User: What is the target, and where is the site?

Reply: It is an inorganic diphosphatase from Acidobacteriaceae, possibly one domain of it. The site spans several strands and neighbouring loops. Every binding effect here comes from structure prediction, as do the structures, and none is measured.

User: The target sequence is MKSLTDPTKLKPINKKDDLLQVIIETPAGSRNKFAYDPDQGIFALKKVLPAGMVFPYDFGFLPQTIAPDGDPLDVLLLMDEPAFPGCAVHARLIGVIEGEQLDGKKKIRNDRCRCCRSQSHVR

The starting nanobody is QVQLQESGGGLVQPGGSLRLSCAASGFTSSTQLLRWYRQAPGEEREFVAFILVVGGTTNYADSVKGRFTISRDNGKNTLYLQMNSLKPEDTAVYFCVADVNYGRLSWGQGTQVTVSS

A model of the two together, with the target as the first chain:
């Protein structure tokens, strides 16, 4: 039986062009939040946003990275068209969105999202 | 503009250790990811390691995992590569690289590391 590739173990740097390889979790325009479920090895629906709210961009993660909370680093992707959960996209890092996350009333300054631009000719 | 200056290269015997440094200016503005690459004579450049400027998440090429450690010193805006258990195949020019605005890479000039008896 062949083992399925864990998307969190994919290479984060493409050798040929030095671009980042980002794995999409939730596409732009989705009211559904999808995320990789490592226990099941699939992308699963985690929640549905309130009516009138959608993801404004594709969101994903950078493989082989571990943020302080134990999850891979979050990436926001600027794409011409939305992708789909599990899609690999080669992208350039163009910025960071600094956010403050609160746990209760305690301020946590954490940069949890990178802004990347997909390469329209990747693969 | 990000300016990158590597230092700490040299000649070392197999099994030895060496620490490379990269002084970076403009480090905290547009720079999000810092990398080490290396290039041996007659070969293409090879990714070695990266570290995120914020949060400090790291990644290593398989060929150096467990032997090399990438780190940063926020107080000095300095990137480091600690290289232990060096082998002749680690002989290369080592480059400090930064991901800058618009996804371009900014490269240092490189520092020579030679591992030989």
């Amino acid at each position: 039986m062949k083992s399925l590739t864990d998307p969190t173990k994919l290479k984060p740097i493409n050798k040929k062009d030095d671009l980042l390889q980002v794995i999409i979790e939730t596409p732009a325009g989705s009211r559904n939040k999808f995320a990789y479920d490592p226990d099941q090895g699939i992308f699963a629906l985690k929640k549905v946003l309130p009516a009138g709210m959608v993801f404004p961009y594709d969101f994903g993660f950078l493989p082989q990275t571990i943020a302080p909370d134990g999850d891979p680093l979050d990436v926001l992707l600027l794409m011409d068209e939305p992708a789909f959960p599990g899609c690999a996209v080669h992208a350039r890092l163009i910025g960071v969105i600094e956010g403050e996350q609160l746990d209760g009333k305690k301020k946590i300054r954490n940069d949890r999202c990178r802004c990347c631009r997909s390469q329209s000719h990747v693969r | 503009q990000v300016q990158l200056q590597e230092s700490g290269g040299g000649l070392v015997q197999p099994g030895g250790s060496l620490r490379l440094s990269c002084a970076a200016s403009g480090f905290t503005s547009s720079t999000q990811l810092l990398r080490w690459y290396r290039q041996a004579p007659g070969e293409e450049r090879e990714f070695v390691a990266f570290i995120l400027v914020v949060g400090g998440t790291t990644n290593y090429a398989d060929s150096v995992k467990g032997r090399f450690t990438i780190s940063r010193d926020n107080g000095k805006n300095t990137l480091y590569l600690q290289m232990n258990s060096l082998k002749p195949e680690d002989t290369a020019v080592y480059f400090c690289v930064a991901d800058v605005n618009y996804g371009r890479l900014s490269w240092g000039q490189g520092t020579q590391v030679t591992v030989s008896s």

Numbering is sequential along each chain, not an antibody scheme. Replaced residues are the binder's and their partners the target's. Each mutant is built on and compared with the best design so far.

Predict how glutamine 32 to threonine, phenylalanine 50 to tyrosine and glycine 103 to serine affect complex formation. Gln32 touches Leu93, Phe50 rests on Pro12 and Ile13, and Gly103 grazes Arg92 and Leu93.

Reply: It is predicted to be strongly disfavoured, with no reliable pose. Tyrosine's hydroxyl may suit that nonpolar patch poorly.

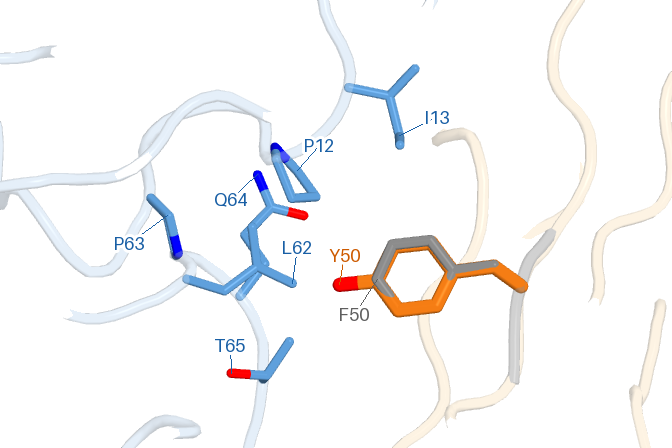
Phenylalanine 50 to tyrosine, overlaid near Pro12 and Ile13, with old side chains gray, new ones orange and target residues blue. In every panel, a dashed line is a polar contact in that particular model; the description keeps to bonds found in a majority of the models.

User: True or false: phenylalanine 50 to asparagine with threonine 57 to valine would cost binding. In CDR2, Phe50 covers Pro12 and Ile13, and Thr57 meets Thr65.

Reply: True, a large loss is predicted, and the placement becomes uncertain. Small, polar asparagine probably cannot replace the ring.

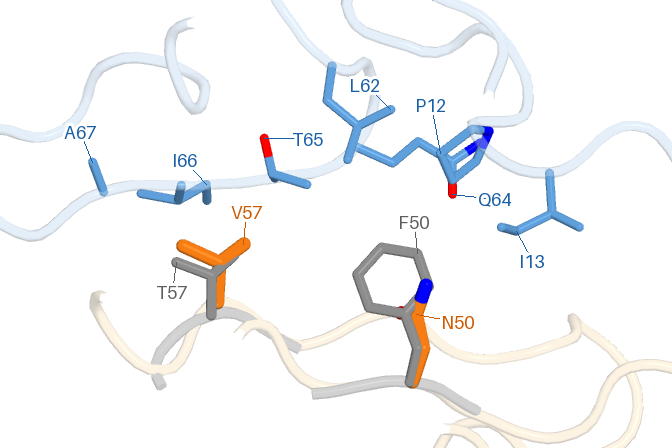
Phenylalanine 50 to asparagine and threonine 57 to valine, overlaid near Pro12 and Thr65.

User: Rate glutamine 32 to tryptophan, phenylalanine 50 to leucine and leucine 52 to tyrosine for affinity. Gln32 meets Leu93, Phe50 covers Pro12 and Ile13, and Leu52 brushes Leu73 and Arg114.

Reply: Strongly negative, by prediction, without a dependable pose. The new rings may crowd the interface, or leucine may underfill Phe50's place.

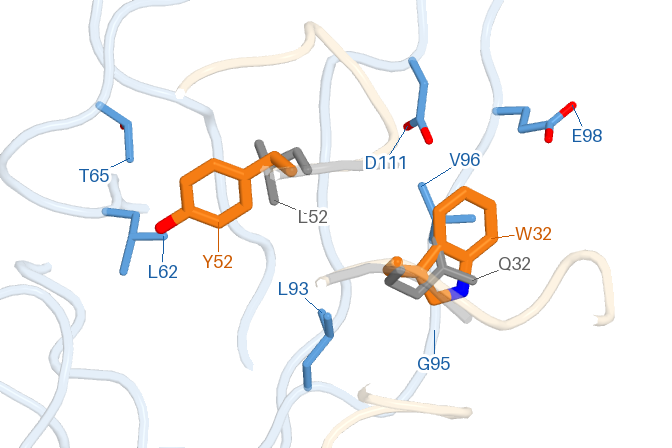
Glutamine 32 to tryptophan and leucine 52 to tyrosine, overlaid near Leu93 and Val96.

User: Do glutamine 32 to asparagine, asparagine 59 to serine and asparagine 101 to serine make it stickier? Gln32 touches Leu93, Asn59 touches Pro12 and hydrogen-bonds to Gln64, and Asn101 has no steady partner.

Reply: Yes, much stickier in the model, so this becomes the best design so far. Asn32 keeps Leu93, while Ser59 bonds to Gln64's backbone and touches Thr65. The pose shifts: binder Val54 reaches Glu98, Thr57 reaches Ala67, and Thr58 pairs backbones with Ile66. Shorter side chains may let CDR2 settle closer.

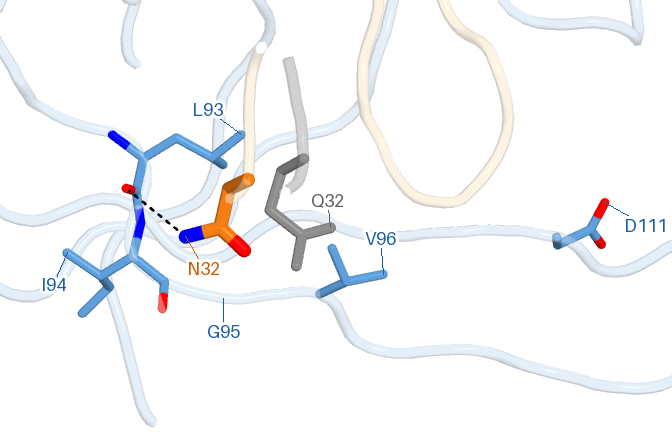
Glutamine 32 to asparagine, near Leu93 and Ile94.

User: Predict the effect of threonine 31 to isoleucine, valine 100 to leucine and tyrosine 102 to asparagine. Only Tyr102 touches the target, lightly, at Arg92.

Reply: Complex formation is predicted to be favoured, and all three carry forward. Leu100 grazes Leu93, and Ile31 and Asn102 lack steady partners. Binder Phe50 gains contact with Pro12, while Thr57 loses Leu73 and Leu105 loses Asp18. These contacts hardly explain the gain.

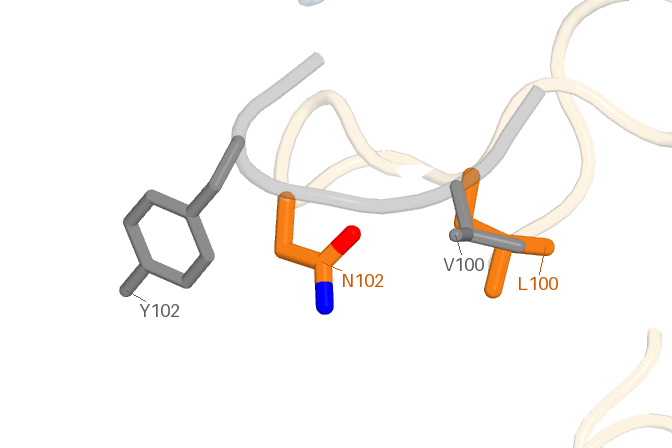
Tyrosine 102 to asparagine and valine 100 to leucine, overlaid on the new pose with no target residue close by.

User: True or false: leucine 33 to arginine, phenylalanine 50 to arginine and valine 54 to tyrosine would cost binding. Leu33 brushes Leu20 and Leu93, Phe50 covers Pro12, Ile13, Leu62 and Thr65, and Val54's backbone bonds to Arg114.

Reply: True, the predicted loss is severe, with no trustworthy pose. Charges against these nonpolar surfaces are probably costly.

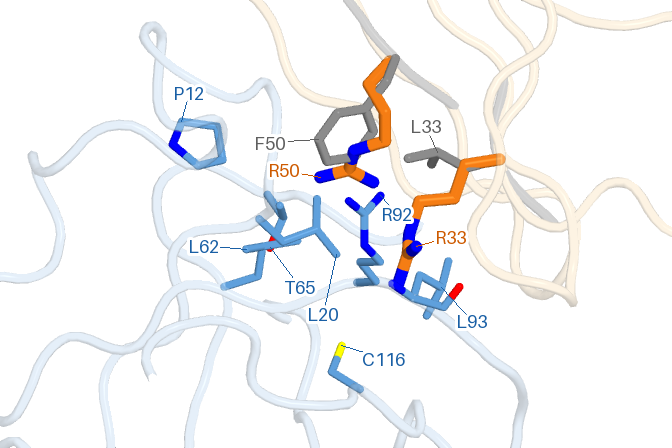
Phenylalanine 50 and leucine 33 to arginine, overlaid near Leu62 and Leu93.

User: Rate leucine 33 to tyrosine, leucine 52 to aspartate and glycine 56 to leucine. Leu33 skims Leu20 and Leu93, Leu52 contacts Leu73, and Gly56 has no steady partner.

Reply: Very negative for predicted affinity, and no clear pose emerges. Aspartate may be a poor neighbour for Leu73.

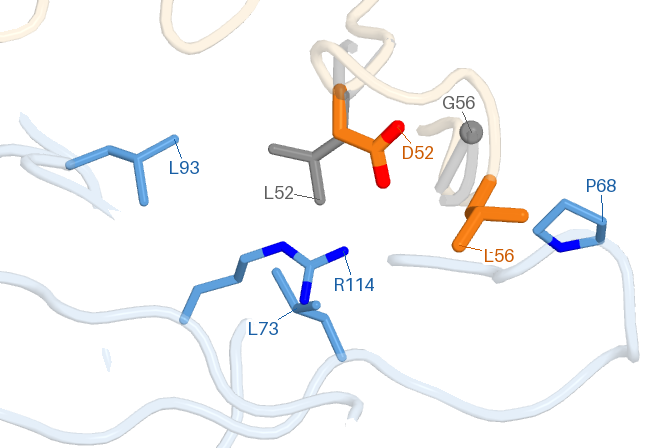
Leucine 52 to aspartate and glycine 56 to leucine, overlaid near Pro68 and Leu73.

User: Is it stickier with valine 54 to glutamate, threonine 57 to tyrosine and arginine 104 to aspartate? Val54's backbone bonds to Arg114, Thr57 touches Thr65, and Arg104 has no lasting contact.

Reply: No, it is modelled as less sticky. Glu54 keeps its bond and adds a salt bridge to Arg112, while Tyr57 trades Thr65 for Ile66, Ala67, Pro72 and Leu73. The added contacts leave the decline unexplained.

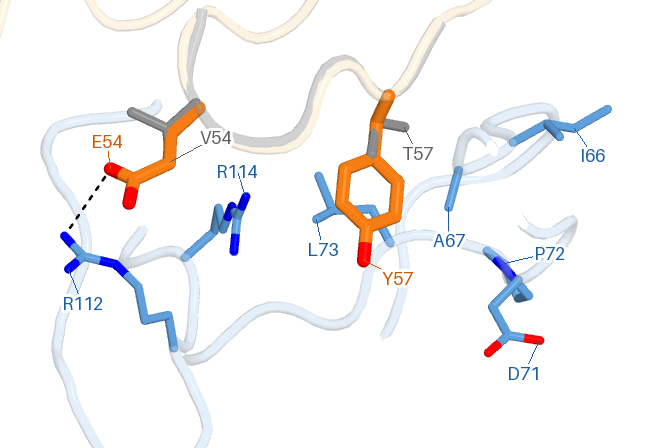
Threonine 57 to tyrosine and valine 54 to glutamate, near Leu73 and Arg112.

User: Predict the outcome of asparagine 32 to isoleucine with threonine 57 to isoleucine. The old residues touch Leu93 and Thr65, respectively.

Reply: Complex formation is expected to be favoured, making this the best design so far. Ile32 lies along Leu93, Ile94 and Gly95, and Ile57 spans Thr65, Ala67 and Leu73, though binder Leu52 loses Leu73. Both isoleucines plausibly bury more nonpolar surface.

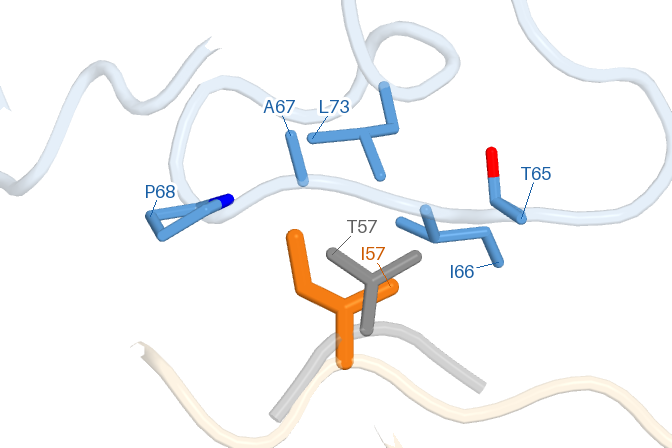
Threonine 57 to isoleucine, near Thr65, Ala67 and Leu73.

User: True or false: leucine 52 to serine, isoleucine 57 to valine and serine 59 to proline would cost binding. Leu52 now contacts Val96 and Cys113, Ile57 spans Thr65, Ala67 and Leu73, and Ser59 bonds to Gln64.

Reply: True, predicted binding falls sharply. Ser52 bonds to Arg114, Val57 pairs backbones with Ile66, and Pro59 touches Pro12 and Thr65. That apparently cannot offset the lost nonpolar contacts and Gln64 bond, which proline cannot donate.

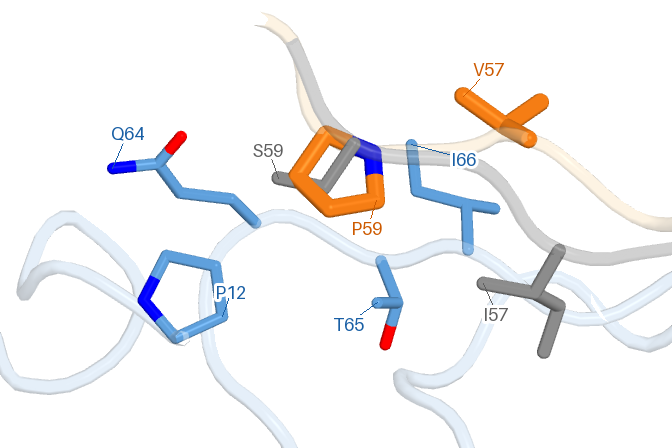
Isoleucine 57 to valine and serine 59 to proline, overlaid on the new pose near Gln64 and Ile66.

User: Rate valine 54 to isoleucine, serine 59 to asparagine and serine 101 to threonine. Val54 contacts Val96 and Glu98, Ser59 bonds to Gln64, and Ser101 grazes Ile94.

Reply: Strongly negative, the model suggests. Asn59 and Thr101 keep those partners, but Ile54 swaps Val96 for a backbone bond to Arg114. Binder Leu52 loses Val96 and Cys113, and Phe50 loses Thr65, so extra bulk may displace CDR2.

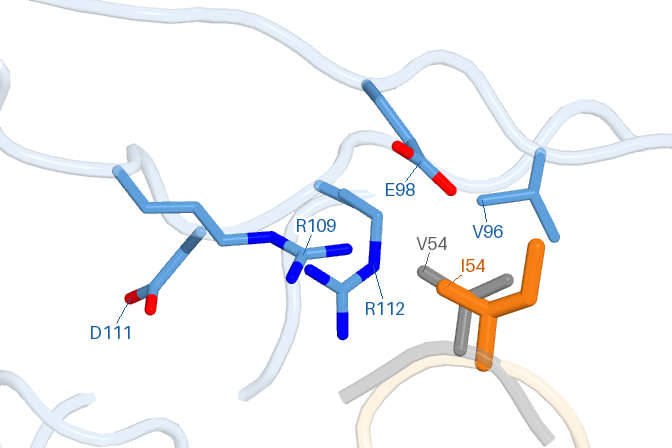
Valine 54 to isoleucine, near Val96 and Glu98.

User: Do serine 59 to lysine, serine 101 to alanine and glycine 103 to asparagine make it stickier? Ser59 bonds to Gln64, and the two CDR3 residues skim Ile94, Gly103 also Arg92 and Leu93.

Reply: No, far less sticky by prediction, with no settled pose. Room may be short at 59 or 103.

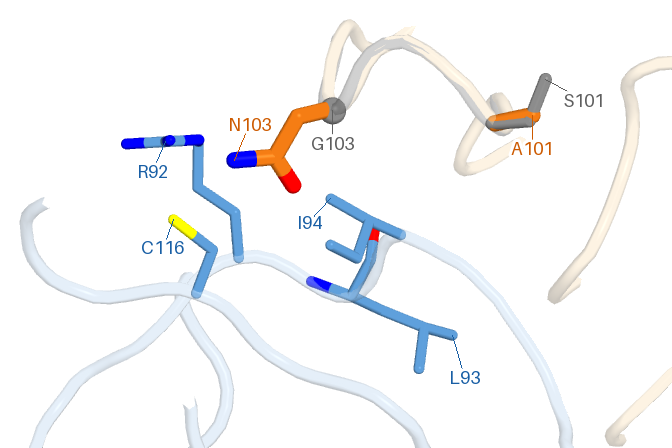
Glycine 103 to asparagine and serine 101 to alanine, overlaid near Arg92 and Ile94.

User: Predict the effect of leucine 52 to tyrosine, valine 54 to arginine and threonine 58 to tyrosine. Leu52 meets Val96 and Cys113, Val54 meets Val96 and Glu98, and Thr58 brushes Gln64 and Thr65.

Reply: Complex formation is predicted to be disfavoured. Tyr52 adds a hydrogen bond to Asp111, and Arg54 forms salt bridges with Glu98 and Asp111. Nearness to the target's positive Arg109, and the cost of shedding water, may cancel those gains.

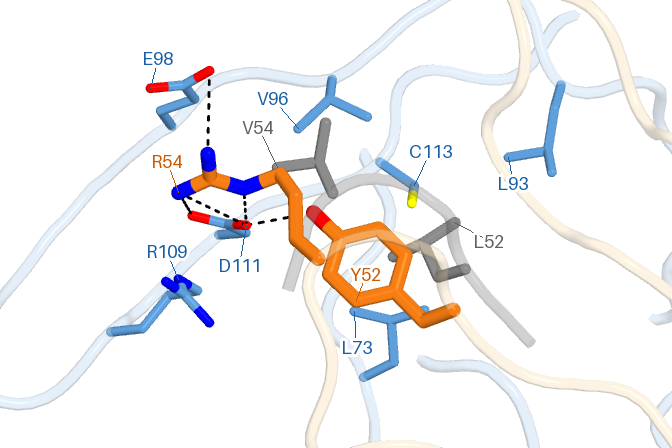
Valine 54 to arginine and leucine 52 to tyrosine, near Glu98, Arg109 and Asp111.

User: True or false: arginine 35 to histidine, valine 54 to tyrosine and glycine 55 to aspartate would cost binding. Arg35 bonds to Asp18's backbone, Val54 meets Val96 and Glu98, and Gly55 grazes Arg109 and Asp111.

Reply: True, a heavy loss is computed, and the pose is unresolved. Histidine may not reach Asp18, and Asp111 may repel aspartate.

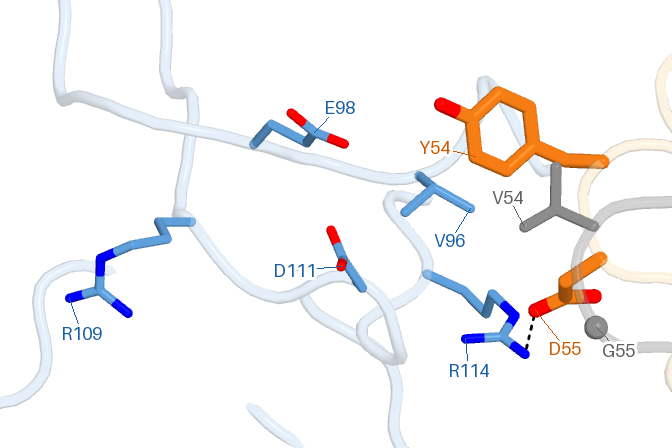
Valine 54 to tyrosine and glycine 55 to aspartate, near Glu98 and Asp111.

User: Rate arginine 35 to alanine, aspartate 99 to tyrosine and glycine 103 to glutamate. Arg35 bonds to Asp18, Asp99 brushes Leu93, and Gly103 skims Arg92 through Ile94.

Reply: Strongly negative for modelled affinity, with no credible pose. Alanine cannot make arginine's bond, and CDR3 may be crowded.

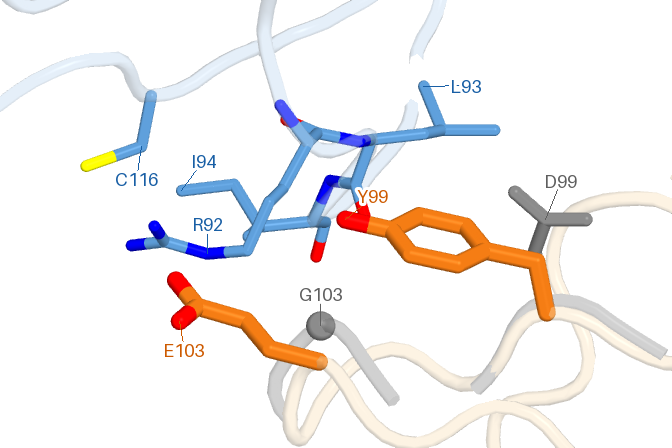
Glycine 103 to glutamate and aspartate 99 to tyrosine, overlaid near Arg92 and Leu93.

User: Is it stickier with arginine 35 to serine, phenylalanine 50 to tyrosine and serine 59 to tyrosine? Arg35 bonds to Asp18, Phe50 covers the patch around Pro12, and Ser59 bonds to Gln64.

Reply: No, it is predicted to be much less sticky, without a reliable placement. Disturbing these separate anchors together may be too much.

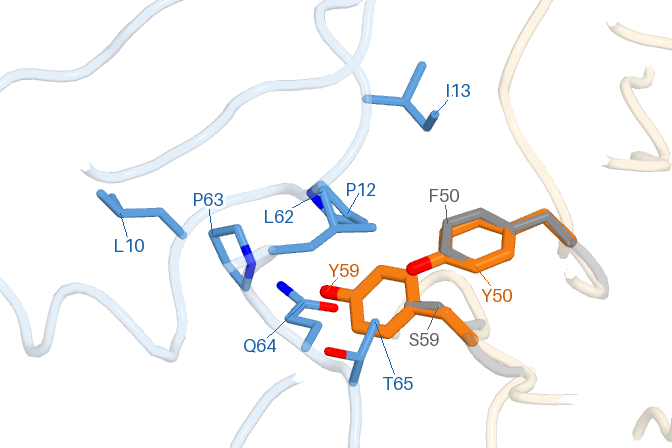
Phenylalanine 50 and serine 59 to tyrosine, overlaid near Pro12 and Gln64.

User: Predict the outcome of leucine 33 to phenylalanine, glycine 103 to leucine and leucine 105 to phenylalanine. Leu33 contacts Leu93, Gly103 skims Arg92 through Ile94, and Leu105 grazes Asp18.

Reply: Complex formation is strongly disfavoured in the prediction, and no firm pose appears. All three add bulk, which may not fit.

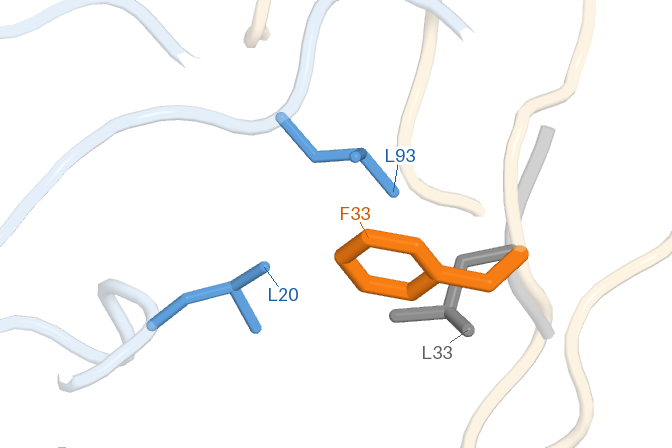
Leucine 33 to phenylalanine, overlaid near Leu20 and Leu93.

User: True or false: isoleucine 57 to alanine, serine 59 to proline and serine 101 to leucine would cost binding. Ile57 spans Thr65, Ala67 and Leu73, Ser59 bonds to Gln64, and Ser101 grazes Ile94.

Reply: True, the expected loss is large. Ala57 keeps only Thr65, Pro59 touches Gln64 without bonding, and Leu101 merely brushes Ile94 and Gly95. CDR2 probably loses its grip.

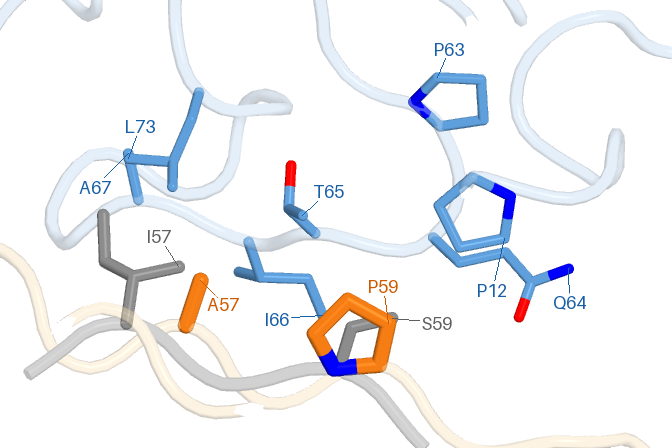
Isoleucine 57 to alanine and serine 59 to proline, near Gln64 and Thr65.

User: Which design is best overall?

Reply: The one carrying Ile31, Ile32, Ile57, Ser59, Leu100, Ser101 and Asn102, predicted to bind far better than the start, with a confident interface: QVQLQESGGGLVQPGGSLRLSCAASGFTSSIILLRWYRQAPGEEREFVAFILVVGGITSYADSVKGRFTISRDNGKNTLYLQMNSLKPEDTAVYFCVADLSNGRLSWGQGTQVTVSS

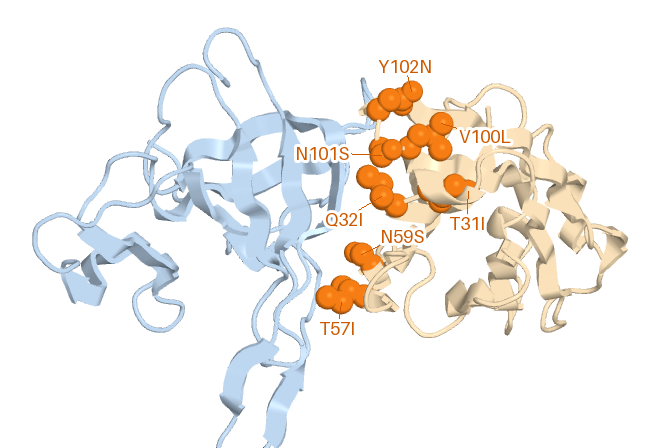
The final complex, with the target pale blue, the binder pale orange and changed side chains as orange spheres.

User: What does this target want from a binder?

Reply: The predictions favour nonpolar side chains of moderate size: Ile32 and Leu33 against Leu93, Leu52 and Val54 against Val96, and Ile57 across Thr65, Ala67 and Leu73. Binder Phe47 and Phe50 supply rings at Ile13, with Phe50 also covering Pro12 and Leu62. For hydrogen bonds, Arg35 and Tyr37 hold the target's Asp18, while small Ser59 and Lys65 hold Gln64.

Replacements always come in groups, so individual credit is uncertain. Still, the predictions argue against replacing binder Leu33, Arg35, Phe50 or Gly103, putting charge or bulk at 54, or placing proline or large residues at 59.